# Recognition of a receiver domain by a helical minibinder

The surface covered by the binder spanned helices, a strand and loops of a response regulator receiver domain-containing protein from Pseudomonadaceae. It presented a patch of aliphatic and aromatic side chains, with prolines, histidines and charged residues nearby.

Target sequence: MNKILLIDDDEDILVELQESMMLLGFVCRCASNAKLALIELDRNPDIALIISDLRMPDQSGLRLLQILNERYTEGHRIPIIITSGHADMDDVITLFRNGAADFLPKPIHYEHLVEQLKRFFPEHQMG

Starting binder: PLLNGKETDADRLNYIRIAKPMITVKKSVLRKLQAAGDPDHDAIEETKAQIAKLQASLAELEAA

Here is the predicted structure of the unmutated complex.
Amino acid sequence: MNKILLIDDDEDILVELQESMMLLGFVCRCASNAKLALIELDRNPDIALIISDLRMPDQSGLRLLQILNERYTEGHRIPIIITSGHADMDDVITLFRNGAADFLPKPIHYEHLVEQLKRFFPEHQMG
Amino acid sequence: PLLNGKETDADRLNYIRIAKPMITVKKSVLRKLQAAGDPDHDAIEETKAQIAKLQASLAELEAA
């Protein structure tokens, strides 16, 4: 069973997103910052997707994306979806050029989340 | 330039794909701002401008 890592410094967003993911049949791990996210990745080799906020107190999501791309460059890279409420399209292009797998604008609409999860897990039955 | 002249077809398609949900989300935010009991007029105008910019960029890329 594939796990999804959710990274956001807003605990209310993490709870809401985790509830949505559970309804869709996914198991999640949560981290409130980049340091804790890296610990979760070390402890959970079955994490198959990361959904991360762009702004975090210790490191930006862009910086985390860069760290993870260096860590997994040999074909074992975990796809990373970036979320943000303040990104413009220039920011989104920069994220893709730094290896982001996708982008979800905040507030995250349920239909947009489902659409993206279907892209990464086409065999998964939602719900 | 919008896509820095170094884009692939995938980059252009990703832009088009992401711009649509960004417009949807910003329109939802705009409706909530306009319905607030004490409207923040600066935020309303900023959100309208962001939607217009996204719509113009999307129209340009889809026409190309």

All structures and all gains or losses in binding were computed, and none was checked by experiment.

The 64-residue binder laid its first helix across the target's Met89, Val92, Ile93, Phe96 and Phe103 and on toward Pro105, Pro107 and His112. Its second helix met Met89, and its N-terminal loop met Ile93. Residues numbered above 64 always belong to the target, and mutations to the binder. Each step was made on the template, the best design up to that point, and compared with it.

## Step 1: R17V/L54F

Arg17, in the binder's first helix, formed a salt bridge with the target's Asp102 while lying near the like-charged Arg119. Leu54, in the second helix, rested against Met89. The pair of mutations was predicted to impair binding severely and was dropped. No reliable complex emerged. Loss of the salt bridge was a plausible cause, though crowding by Phe54 could also have contributed.

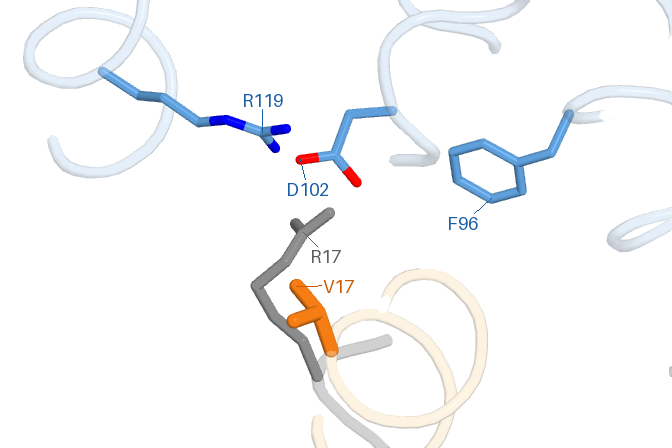
R17V near Phe96, Asp102 and Arg119, with the old side chain gray, the new one orange and target residues blue. Throughout, dashed lines are the polar contacts of just the one model drawn; the text counts only contacts that most of the models share.

## Step 2: Y15E/R17D

Two acids replaced first-helix residues: Tyr15, which covered the target's Met89 and Ile93, and Arg17, the partner of Asp102. By the model, the variant was far less likely to bind, and it could not be placed with confidence. Asp17 would probably repel Asp102, while Glu15 would bring charge onto a nonpolar surface.

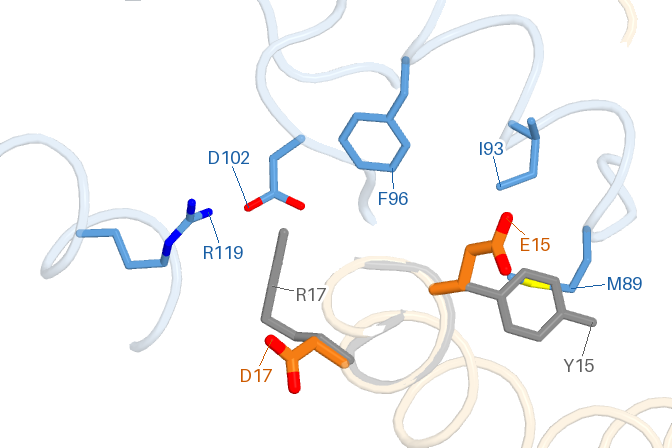
Y15E/R17D laid onto the template's pose, beside target Met89, Ile93 and Asp102.

## Step 3: A19Y/P21W

Aromatic rings took the places of Ala19, which grazed the target's Met89, and Pro21, which lay against His112, both in the first helix. The change was computed to be strongly unfavorable. No dependable binding geometry was found, perhaps because the added bulk kept the helix from seating.

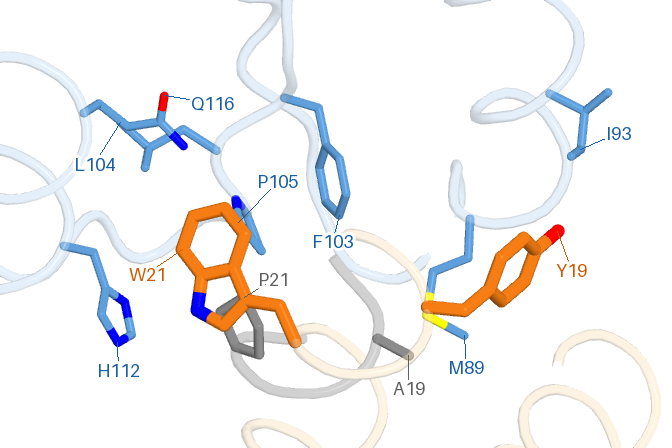
A19Y/P21W with target Met89, Phe103, Pro105 and His112.

## Step 4: A19Y

Ala19, at the edge of Met89, was now mutated alone. Tyrosine was predicted to diminish binding, so the starting design remained the template. Again the complex was uncertain, suggesting too little room for a ring. The penalty was smaller than in step 3, which implied that Trp21 had added harm of its own.

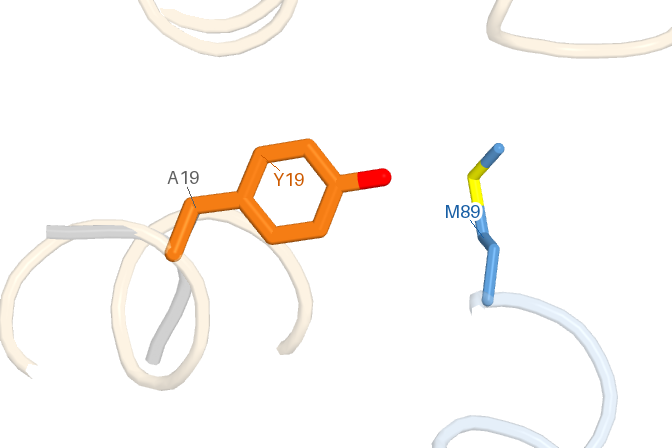
A19Y beside target Met89.

## Step 5: I18L

Ile18 sat centrally on the first helix, touching the target's Met89, Val92, Phe96 and Phe103. Its isomer leucine left predicted binding about the same and was not adopted. Leu18 kept only the contact with Phe96, so contacts alone did not explain the tie. Hydrophobic character may have mattered more here than exact shape.

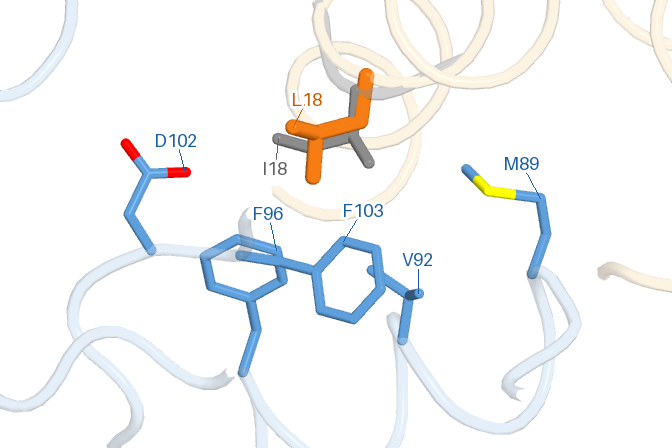
I18L among target Met89, Val92, Phe96 and Phe103.

## Step 6: R17A/M22P

Alanine replaced Arg17, the partner of Asp102, and proline replaced Met22, which lay on the target's Phe103 and Pro105. The model judged binding much less likely and gave no trustworthy arrangement. Proline lacks the amide hydrogen for a helical hydrogen bond and may have distorted the first helix, but its effect could not be separated from that of removing arginine.

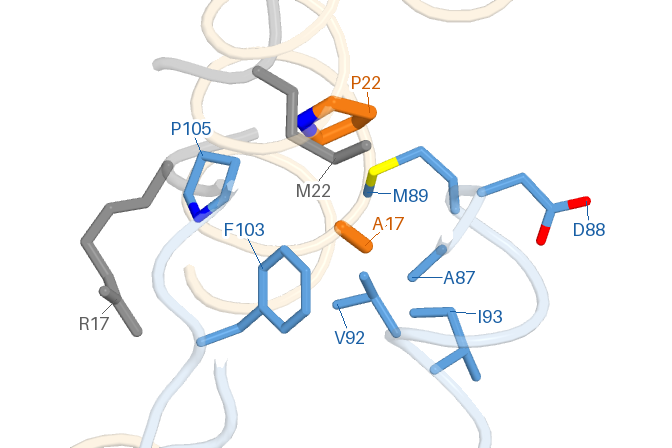
R17A/M22P laid onto the template's pose, with target Val92, Phe103 and Pro105.

## Step 7: I18M/V29I

Methionine replaced Ile18 on the central hydrophobic patch, and isoleucine replaced Val29, which met the target's Pro107 farther along the helix. Together they were predicted to improve binding, and the variant became the template. Both new residues kept their predecessors' partners. A flexible methionine or the extra carbon of Ile29 might have refined the fit, but neither was tested alone.

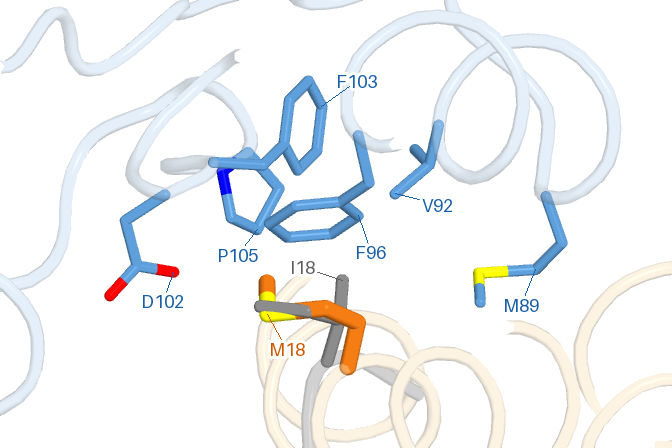
I18M against target Met89, Val92, Phe96 and Phe103.

## Step 8: L2R/N14I

Leu2, in the binder's N-terminal loop, had no lasting target contact, whereas Asn14, in the first helix, touched Phe96. Mutating both was computed to be roughly neutral, and the template stood. Arg2 found no partner. Ile14 reached Ile93 as well as Phe96, but Tyr15 lost Ile93, so one contact may simply have displaced another.

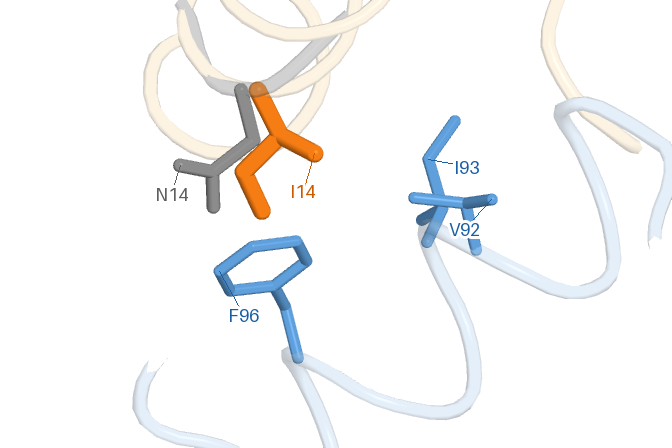
N14I near target Val92, Ile93 and Phe96.

## Step 9: P1N/N14R

The binder's Pro1, which made no steady contact, became asparagine, and Asn14, on Phe96, became arginine. This combination was predicted to boost binding and was carried forward. Arg14 stayed on Phe96, where a long cationic side chain could suit the aromatic ring. The N-terminal contacts also shifted: Leu2 gained the target's Met89, Asp90 and Ile93, while the binder's Leu3 and Asp11 left Ile93 and Asp11 lost a salt bridge to Arg97. Either mutation could have been responsible.

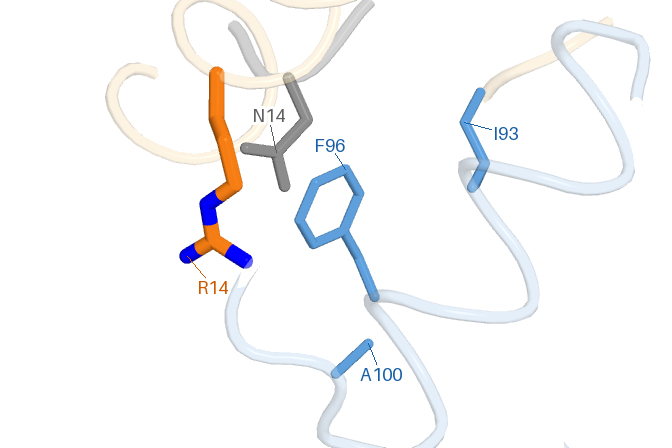
N14R near target Ile93, Phe96 and Ala100.

## Step 10: R17Q/M18N

Neutral amides replaced Arg17, paired with Asp102, and Met18, then touching the target's Val92 and Phe103. Predicted binding fell steeply, and no convincing complex remained. The variant had given up both a complementary charge and a central nonpolar side chain, and burying asparagine would probably cost hydrogen bonds to water.

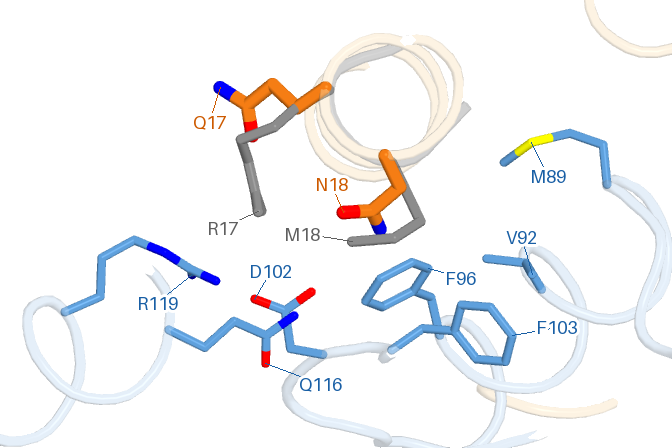
R17Q/M18N laid onto the template's pose, facing target Val92, Asp102 and Phe103.

## Step 11: P21Q

Pro21, within the first helix and against the target's His112, was changed to glutamine. The mutation was computed to be favorable and entered the template. Gln21 touched both His112 and Pro105, while Ala19 settled onto Met89 and Tyr15 left it. Glutamine may have offered a more regular helix and extra reach without the bulk of tryptophan.

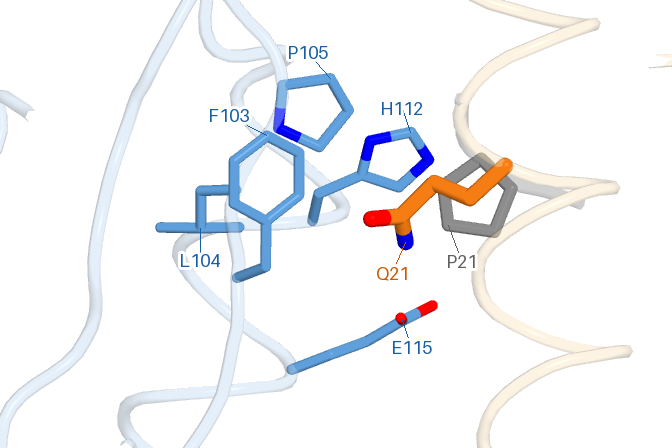
P21Q beside target Pro105, His112 and Glu115.

## Step 12: A19I

Ala19, now resting on the target's Met89, was enlarged to isoleucine. By the model, this made binding far less likely. Ile19 still touched Met89, Tyr15 regained it, and Thr24 met His112. However, Leu2 lost Asp90, and in the second helix Lys53 lost its salt bridge to Asp88 and Ser57 parted from Met89. As with tyrosine, a larger residue seemed to disturb a close fit that alanine allowed.

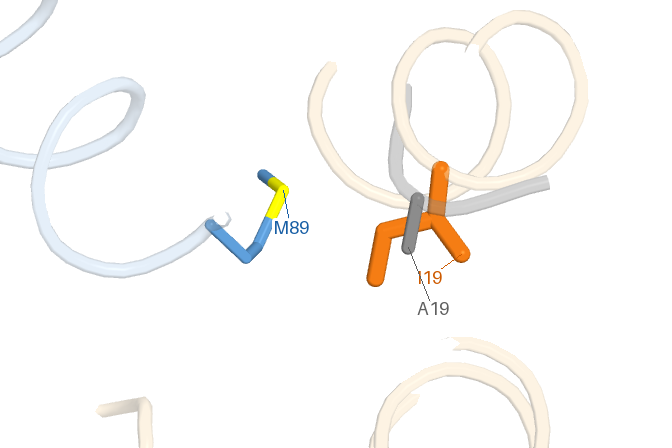
A19I beside target Met89.

## Step 13: K53F/L61I

Both mutations lay in the second helix, where Lys53 paired with the target's Asp88 and Leu61 only brushed Met89. They were predicted to diminish binding greatly, leaving no well-defined complex. A phenyl ring may have fitted poorly by the acidic loop, or the β-branched Ile61 may have unsettled the helix.

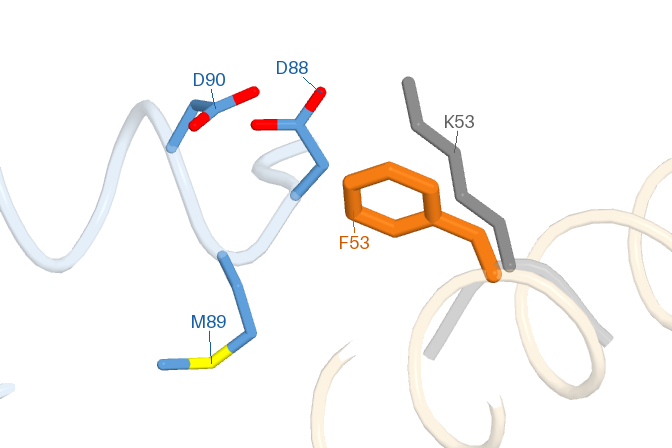
K53F laid onto the template's pose, near target Asp88, Met89 and Asp90.

## Step 14: E7W/L54I

Glu7, in the binder's loop, formed a salt bridge with Arg97, and Leu54 made only glancing contact with Met89. Their replacement was computed to be highly unfavorable. Trp7 found no stable partner, Ile54 remained marginal, and Leu2 lost Asp90, although Met18 gained Phe96. The missing charge pair was a likely contributor, but altered packing around position 54 could not be excluded.

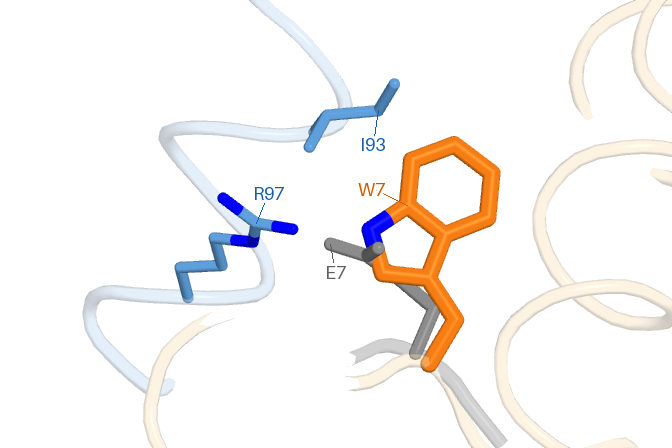
E7W near target Ile93 and Arg97.

## Step 15: V25S

Val25, in the first helix, lay against the target's Pro105 and His109. Serine was predicted to impair binding and was not kept. Ser25 retained Pro105 and formed a hydrogen bond to the backbone of Lys106, but lost His109. The polar bond apparently did not repay the lost nonpolar packing.

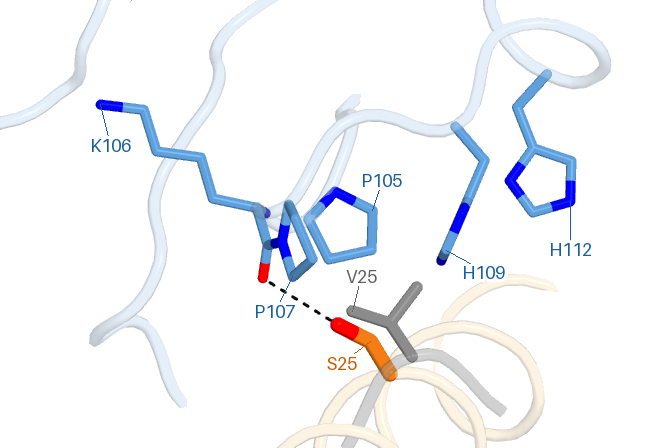
V25S with target Pro105, Lys106 and His109.

## Step 16: K53G

Glycine removed the side chain of Lys53, the partner of the target's Asp88. Computed binding was essentially unchanged, and the template kept its lysine. Gly53 made no persistent contact, so this salt bridge appeared dispensable, perhaps because water competed for the charges. Its loss alone was therefore unlikely to explain step 13.

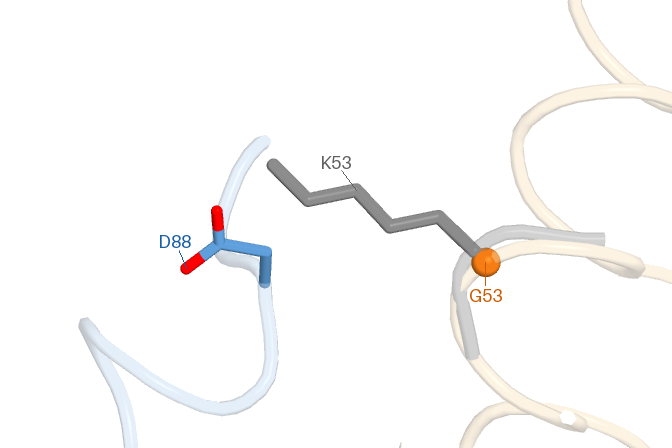
K53G beside target Asp88.

## Step 17: N1P/M18I

Two positions reverted to their starting residues: Asn1, which had no steady partner, and Met18, by then touching only the target's Phe103. The model made this variant more likely to bind, and it became the template. Pro1 remained free, while Ile18 engaged Val92, Phe96 and Phe103. Tyr15 regained Met89 as Met22 lost it. Fuller coverage of the patch was a plausible reason, although the mutations were not separated. The result also cautioned against crediting methionine for step 7.

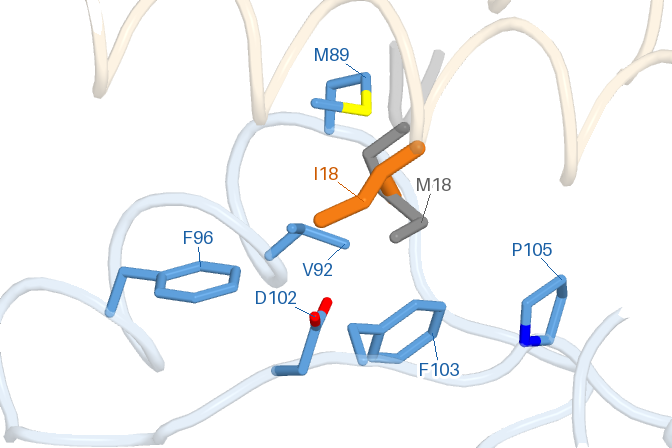
M18I among target Val92, Phe96 and Phe103.

## Step 18: Y15E

Tyr15, now spanning the target's Met89, Ile93 and Phe96, was changed to glutamate alone. The mutation was predicted to impair binding sharply and was discarded. Glu15 kept Met89 and Ile93 but lost Phe96, and Leu2 came away from Met89, Asp90 and Ile93. A hydrogen bond from Gln21 to Glu115 and contact between Thr24 and His112 did not compensate. The ring probably both covered the hydrophobic surface and supported the neighboring loop.

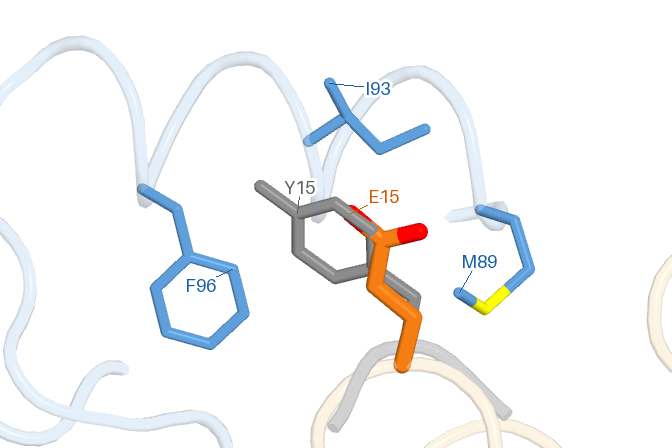
Y15E against target Met89, Ile93 and Phe96.

## The resulting design: N14R/P21Q/V29I

The best design was the template from step 17, which was predicted to bind far better than the start and had a confidently modelled interface.

Final binder: PLLNGKETDADRLRYIRIAKQMITVKKSILRKLQAAGDPDHDAIEETKAQIAKLQASLAELEAA

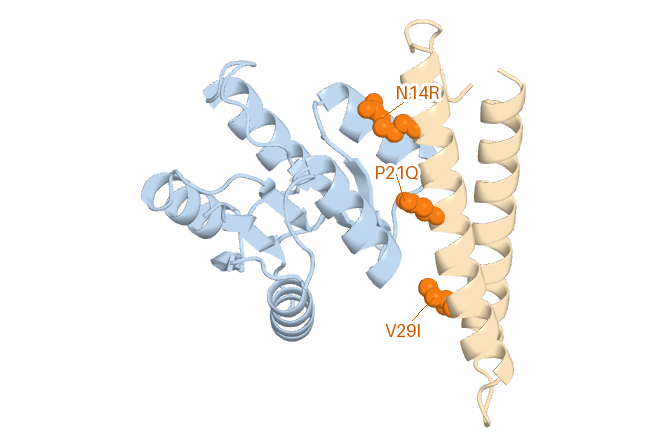
The final complex, with the target pale blue, the binder pale orange and side chains that differ from the start as orange spheres.

## What the target wants from a binder

The predictions favored nonpolar coverage of the target's Met89, Val92, Ile93, Phe96 and Phe103. The binder supplied it with an aromatic Tyr15, a medium-sized hydrophobic residue at 18 and a small Ala19, flanked by Leu2 and Met22. Toward the target's Pro105, Pro107 and His112, they favored glutamine at 21 and valine over serine at 25. Arg14 and Ile29 belonged to favorable pairs, but neither was tested singly.

At the rim, the best design paired Arg17 with the target's Asp102 and Glu7 with Arg97. Every variant that replaced either residue fared much worse, although each carried a second mutation. The bridge from Lys53 to Asp88 appeared optional. The predictions argued against bulk at 19 and an acid at 15, and, less directly, against asparagine at 18, tryptophan at 21 and proline at 22.